Nanobody design against Lepil_2774

The target is the nucleoid-associated protein Lepil_2774 from Leptonema illini, possibly just one domain of it.

Target sequence: MSDMMKNLGNLKQQMGQLKETVEKITAEADAGGGMVKAVANGEGRLISLKLDPKLMNEKDREMAEDLIVTAINKAADKARKQAEKEMKSLMGIPGMDKLFR

Starting nanobody: QVQLQESGGGLVQPGGSLRLSCAASGFTFSYVIMGWFRQAPGKEREFVAASNWSGSSTNYADSVKGRFTISTDNAKNTVYLQMNSLNSGDTAVYYCAALVLDFGSSDGNPGFVYWGQGTQVTVSS

The predicted pose of the binder on its target:
Amino acid sequence: MSDMMKNLGNLKQQMGQLKETVEKITAEADAGGGMVKAVANGEGRLISLKLDPKLMNEKDREMAEDLIVTAINKAADKARKQAEKEMKSLMGIPGMDKLFR
Amino acid sequence: QVQLQESGGGLVQPGGSLRLSCAASGFTFSYVIMGWFRQAPGKEREFVAASNWSGSSTNYADSVKGRFTISTDNAKNTVYLQMNSLNSGDTAVYYCAALVLDFGSSDGNPGFVYWGQGTQVTVSS
């Protein structure tokens, strides 16, 4: 009983530490040769978006929208891949199967 | 919304093998741990195996170590359970489960658990 309770406490603490780590992980990606740059974090939140002023005109609007989506998705994917490396430690925790309850 | 569908169950003789599949859909940008559980008649559901989505880390119940292997195919959004050296104690309904981690929860809730409908595995002579 006390070993099970201790293991559950460790799991909760490790989940909290993992959340903090994932929030701090960021990744940058660009599209259009650097005309759009995006930064996202491991939770999938967009942190920043920067556009080259050249894109601020009517004729380039559809291209700009495509590049923005591309840059955001690339940044999010990079951040998620990095965050997944931090998830490996969760599988080794005793009692992890009890998270399925 | 997350949906899990198991397949591959059936009747097999002792010492035989089966491969279970779990098709998963509805995942978007989630951190997921996949698991297999089983429930024999009159018994509680028990853990069998788990894997992170990439397949790089796994965990097994002692009763199946060395006989069962969990694996993933991310391109097909599918998780497998290879079951070898089956015996009568392995007869059960096998369930696929997904733990979808939610880091945005303020209550410390680790996430949501989704279950498949189950697939019957029967080992008989």

The site is largely helical and rich in methionine, with target M87, L90, M91 and M96 joined by F100 in a loop and flanked by charged residues. Every structure and outcome here reflects a model's prediction of the interface, and none comes from an experiment.

Both chains are numbered sequentially, without an antibody numbering scheme. All mutations are in the nanobody, whose binding loops are CDR1, CDR2 and CDR3. Each round begins from the reference, the best design so far, which is replaced only when a variant scores above it.

Round 1. Problem: What does Y to W at position 31, in CDR1, do? Solution: The variant scores about level with the reference. Like tyrosine, tryptophan hydrogen-bonds to the backbone of target G42 and packs against R80, A83 and M87. The larger ring also reaches target V22 and E84, and binder S54 gains a hydrogen bond to E84, but these additions bring no clear advantage.

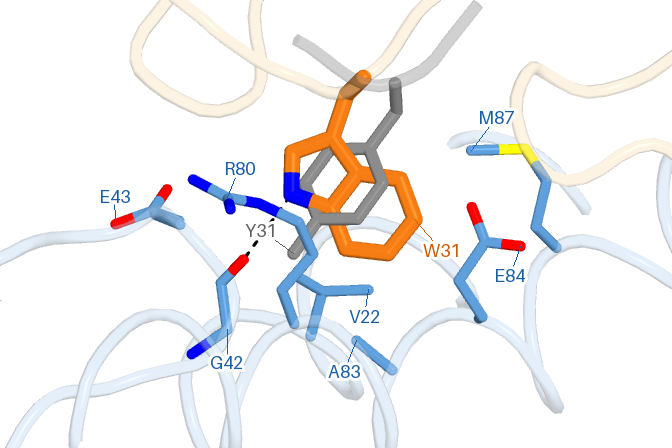
Y to W at position 31, with the old side chain gray, the new one orange and target residues, including G42, R80 and M87, blue. Here and below, any dashes link polar atoms that lie close in one sampled model; some don't hold up in repeat predictions, and the text doesn't count them.

Round 2. Problem: How does S to T at position 56, in CDR2, fare? Solution: The calculation has no real preference. Either side chain only grazes target K88, so the extra methyl group probably has little to rest against. Binder N59 loses its packing on target M96 without evident cost.

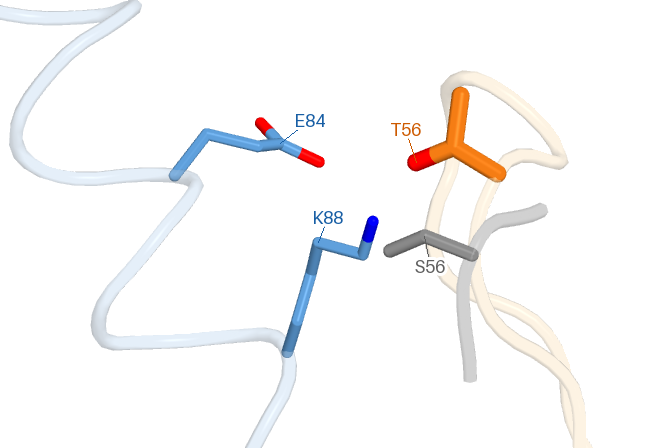
S to T at position 56, beside target E84 and K88.

Round 3. Problem: What follows from T to V at position 58, in CDR2? Solution: The result is essentially a tie. Swapping a hydroxyl for a methyl leaves the residue at the fringe of target M91. Elsewhere, binder L101 picks up contact with target M15.

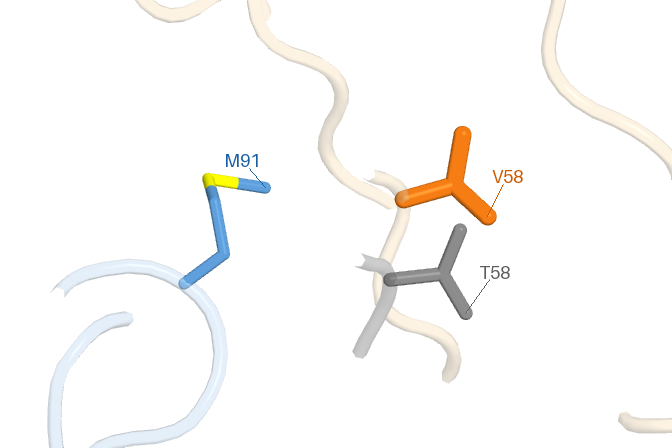
T to V at position 58, beside target M91.

Round 4. Problem: How does G to N at position 35, in CDR1, compare? Solution: It scores much like the reference. Glycine hardly meets target F100, whereas asparagine packs against target M96 and the pose shifts. Binder I33 and F37 leave target F100, F37 moves onto target M96 and D97, and binder F47 trades D97 for target G92. Gains and losses appear to cancel.

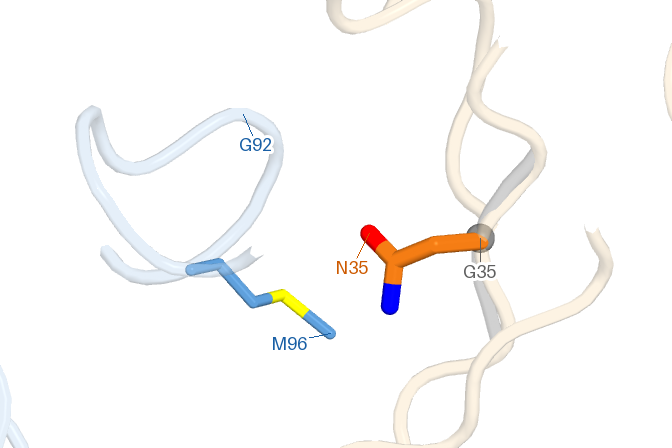
G to N at position 35, near target G92 and M96, with the old binder overlaid on the new pose.

Round 5. Problem: What happens with N to S at position 59, in CDR2, plus L to V at position 99, in CDR3? Solution: The pair is disfavored by the calculation, which cannot place the variant reliably. In the reference, binder N59 hydrogen-bonds to the backbone of target M91 and touches M96, while binder L99 rests on target L99 and F100. Shorter side chains may fall short of these partners, but either mutation could be responsible.

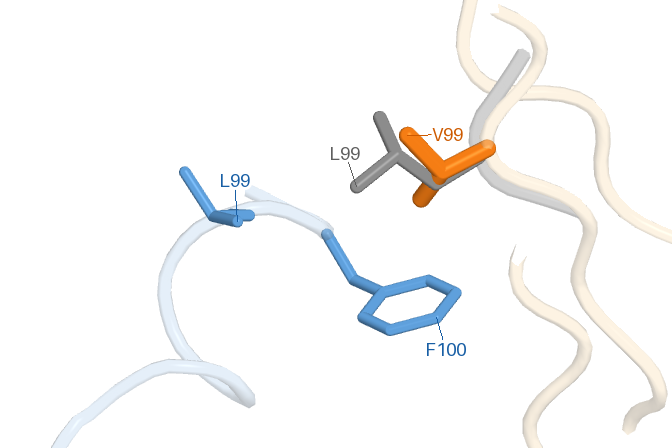
L to V at position 99, near target L99 and F100, with the variant overlaid on the earlier pose.

Round 6. Problem: What comes of A to M at position 97 with L to I at position 101, both in CDR3? Solution: This variant scores below the reference, and its position on the target is uncertain. Binder A97 sits against target F100, where a long methionine might not fit. Binder L101 only brushes target M15, M87 and L90. This round cannot separate the two effects.

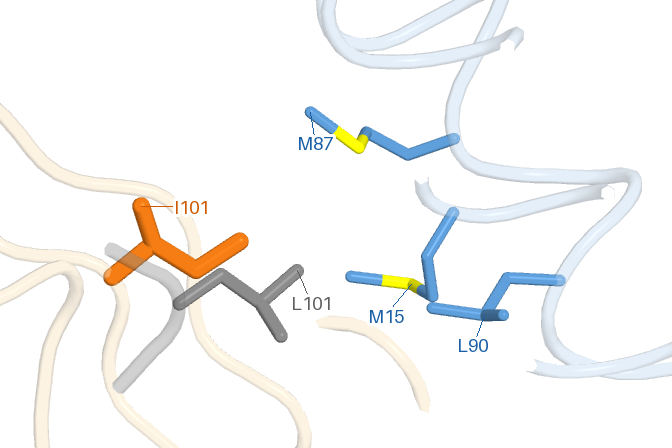
L to I at position 101, near target M15, M87 and L90, with the variant overlaid on the earlier pose.

Round 7. Problem: What is the effect of F to I at position 29, in CDR1? Solution: The standing hardly changes. Phenylalanine skims target R80 and isoleucine has no consistent partner, suggesting that the ring adds little to the interface. Binder N59 again slips off target M96.

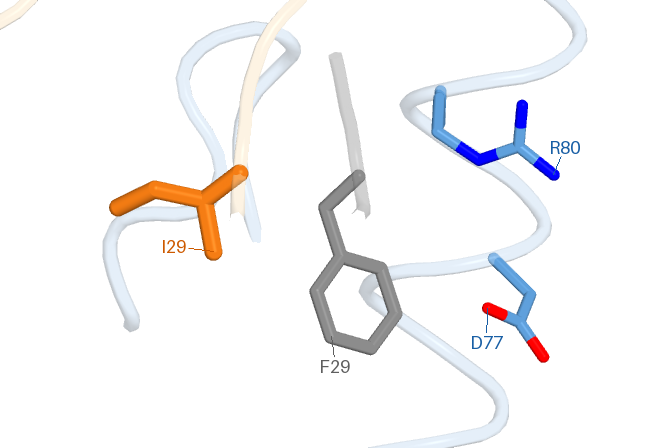
F to I at position 29, near target D77 and R80.

Round 8. Problem: How does N to L at position 52, in CDR2, fare? Solution: It is favored by the calculation and becomes the reference. Asparagine makes only glancing contact with target K88 and M91, while leucine packs against both and against M87. A nonpolar side chain plausibly suits the methionines and the hydrocarbon stem of the lysine. Binder S54 also gains a hydrogen bond to target E84, though binder I33 loses target L90.

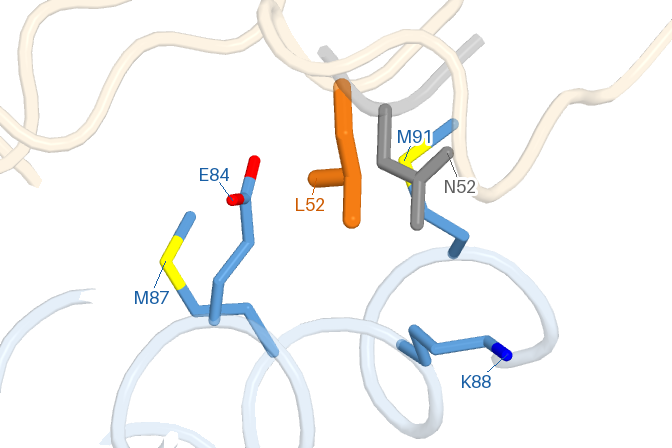
N to L at position 52, among target M87, K88 and M91.

Round 9. Problem: What does F to W at position 103, in CDR3, do? Solution: The two designs score about alike. Both rings lie against target L18, K19 and V22, and tryptophan extends to E43. The phenylalanine ring seems sufficient for this surface.

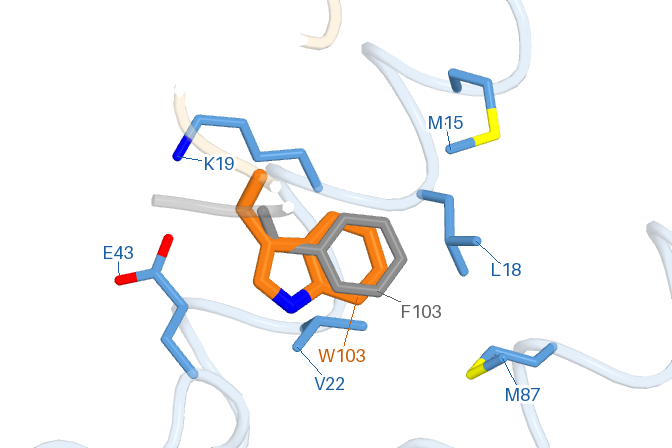
F to W at position 103, beside target L18, K19, V22 and E43.

Round 10. Problem: What follows from L to T at position 52, in CDR2, with P to A at position 110, in CDR3? Solution: Together they score below the reference. Threonine keeps target M91 and hydrogen-bonds to E84, but gives up M87 and K88. Alanine lacks the proline's packing on target L99. Binder I33 gains target M87 and L90, apparently too little compensation. Lost nonpolar contact at either mutated position could explain the drop.

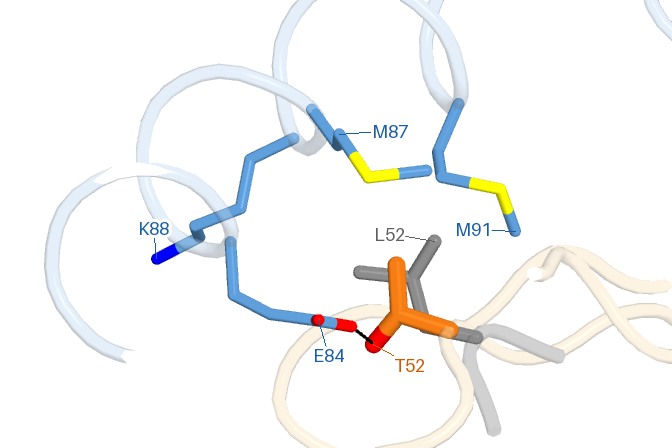
L to T at position 52, near target E84, M87, K88 and M91.

Round 11. Problem: How does S to L at position 54 fare alongside S to T at position 57, both in CDR2? Solution: The calculation disfavors the combination. Leucine touches target R80 but cannot make the serine's hydrogen bond to E84. Position 57 keeps target K88 and M91, while binder L52 loses K88 and binder F103 loses target L18. The missing hydrogen bond is a plausible cause, though neither mutation is tested alone.

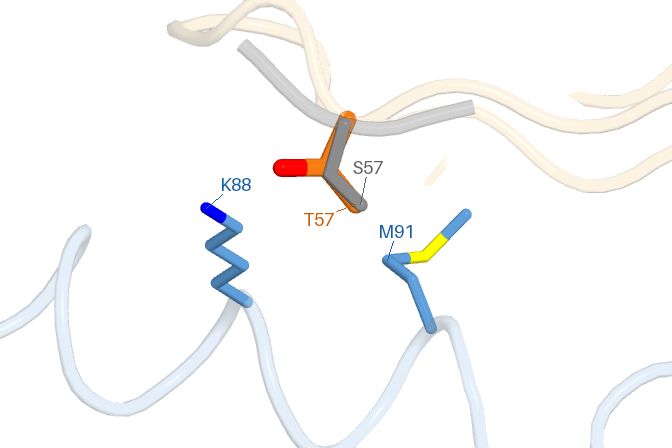
S to T at position 57, beside target K88 and M91.

Round 12. Problem: What happens with I to G at position 33, in CDR1? Solution: The variant scores far below the reference and yields no dependable model of the complex. Isoleucine spans target M91 and F100. Removing its side chain probably leaves a gap in the nonpolar center of the interface, and glycine may also loosen the loop.

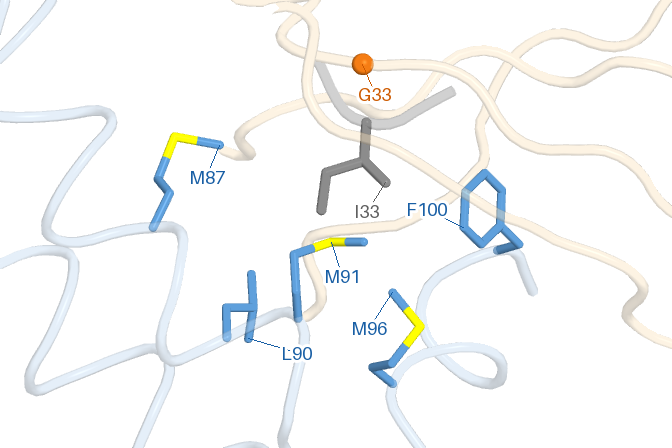
I to G at position 33, near target M91 and F100, with the variant overlaid on the earlier pose.

Round 13. Problem: How does S to G at position 30, in CDR1, compare? Solution: It comes out about even. The serine's backbone hydrogen-bonds to target R80, whereas glycine makes no lasting contact. That bond seems dispensable.

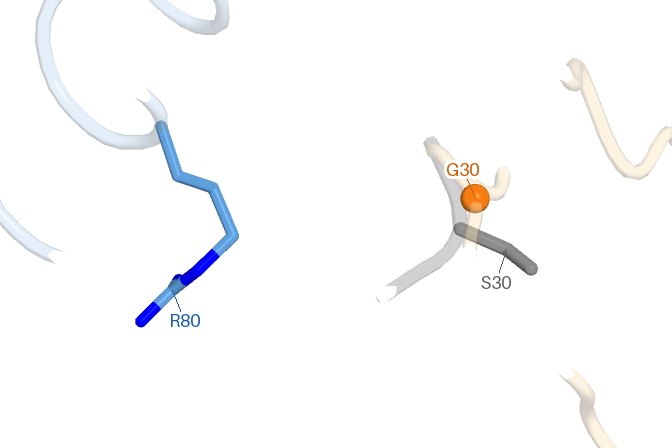
S to G at position 30, beside target R80.

Round 14. Problem: What comes of Y to W at position 31, in CDR1, with V to T at position 113, in CDR3? Solution: The pair scores above the reference and takes its place. Tryptophan keeps the tyrosine's contacts and adds target E84, which binder S56 now also touches. Threonine retains the valine's packing on target F100, reaches R101 and hydrogen-bonds to its backbone. Tryptophan alone was neutral in round 1, which points toward threonine, but the background differs and the two may cooperate.

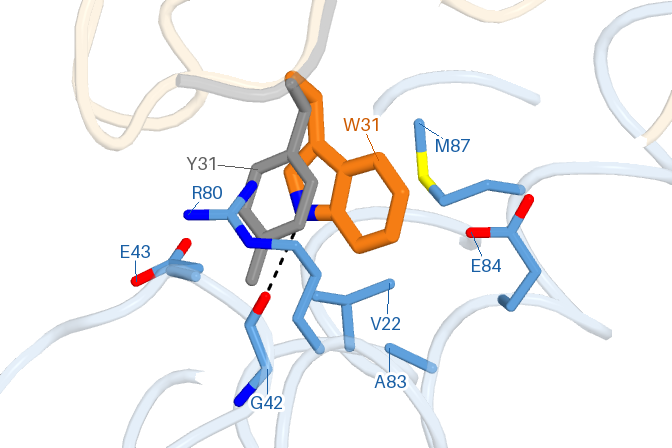
Y to W at position 31, among target G42, R80, A83, E84 and M87.

Round 15. Problem: What is the effect of S to T at position 51, in CDR2? Solution: The calculation is indifferent. Both residues lie at the very edge of target M91, and the added methyl finds no new partner.

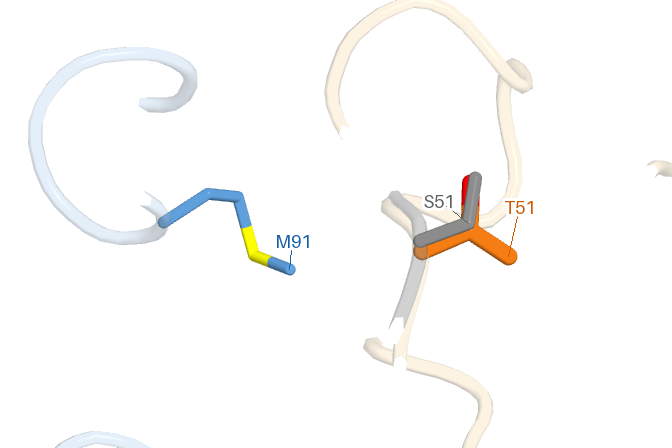
S to T at position 51, beside target M91.

Round 16. Problem: What does L to I at position 101, in CDR3, do? Solution: The calculation favors it, and it is carried forward. Leucine's faint contacts give way to packing on target M15 and K19. The backbones of binder D102 and N109 gain hydrogen bonds to K19, and binder F103 trades target L18 for E23. Branching nearer the backbone may settle the loop against this helix. The result also casts suspicion on methionine 97 in round 6, although that background was different.

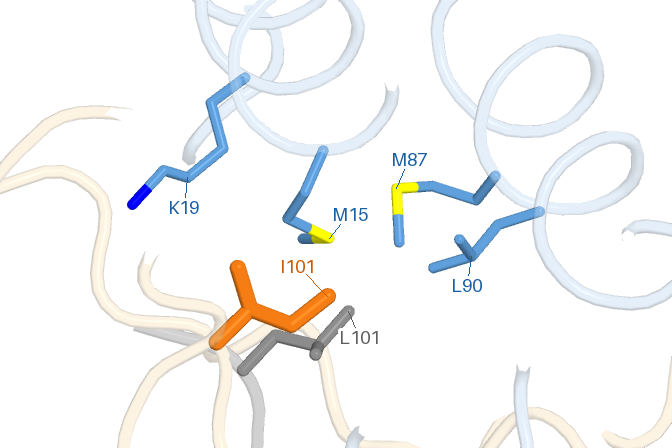
L to I at position 101, near target M15, K19, M87 and L90.

Round 17. Problem: How does L to F at position 52, in CDR2, fare? Solution: It is strongly disfavored by the calculation. Phenylalanine keeps target M91 but loses M87 and K88. Binder W31 gains target V22, but binder N59, I101 and P110 lose target M96, K19 and M15, respectively. The rigid ring probably fits poorly and disturbs the wider interface, so nonpolar character alone is not enough.

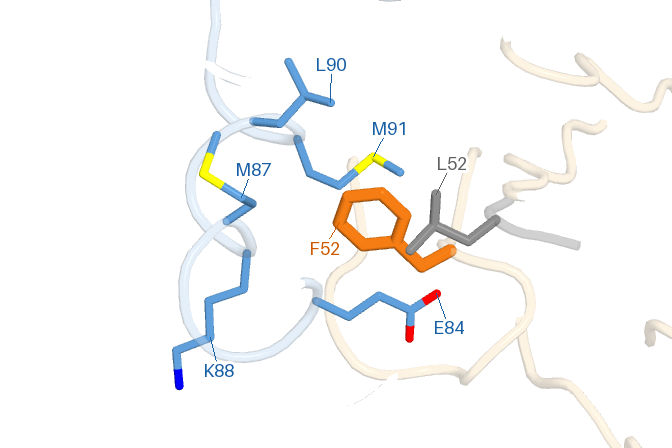
L to F at position 52, near target M87, K88 and M91.

The best design is the reference from round 16, carrying W31, L52, I101 and T113. It scores far above the start, and its predicted interface is moderately confident.

Final nanobody: QVQLQESGGGLVQPGGSLRLSCAASGFTFSWVIMGWFRQAPGKEREFVAASLWSGSSTNYADSVKGRFTISTDNAKNTVYLQMNSLNSGDTAVYYCAALVIDFGSSDGNPGFTYWGQGTQVTVSS

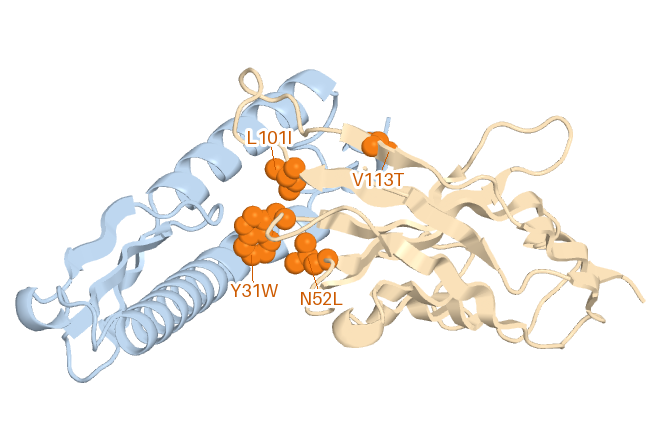
The final complex, with the target pale blue, the binder pale orange and side chains that differ from the start as orange spheres.

What does this target want? The predictions favor well-fitted nonpolar side chains at the center: binder I33 against target L90, M91 and F100, and binder L52 against target M87, K88 and M91. Binder F37, A97 and L99 complete the cover of target F100. Along target M15 to E23, they favor isoleucine at binder position 101, with either aromatic ring tested at 103. Tyrosine and tryptophan both suit binder position 31.

Around this center, the favored design places small polar groups within hydrogen-bonding reach: binder S54 and S56 at target E84, binder N59 at the backbone of target M91, and binder T113 at the backbone of target R101.

The predictions argue most strongly against glycine at binder position 33 and phenylalanine at 52. Evidence from paired mutations also urges caution about shortening 59 or 99, enlarging 97, putting threonine at 52 or 57, and replacing S54 or P110. The substitutions tried at the marginal positions 29, 30, 51 and 58 make little difference.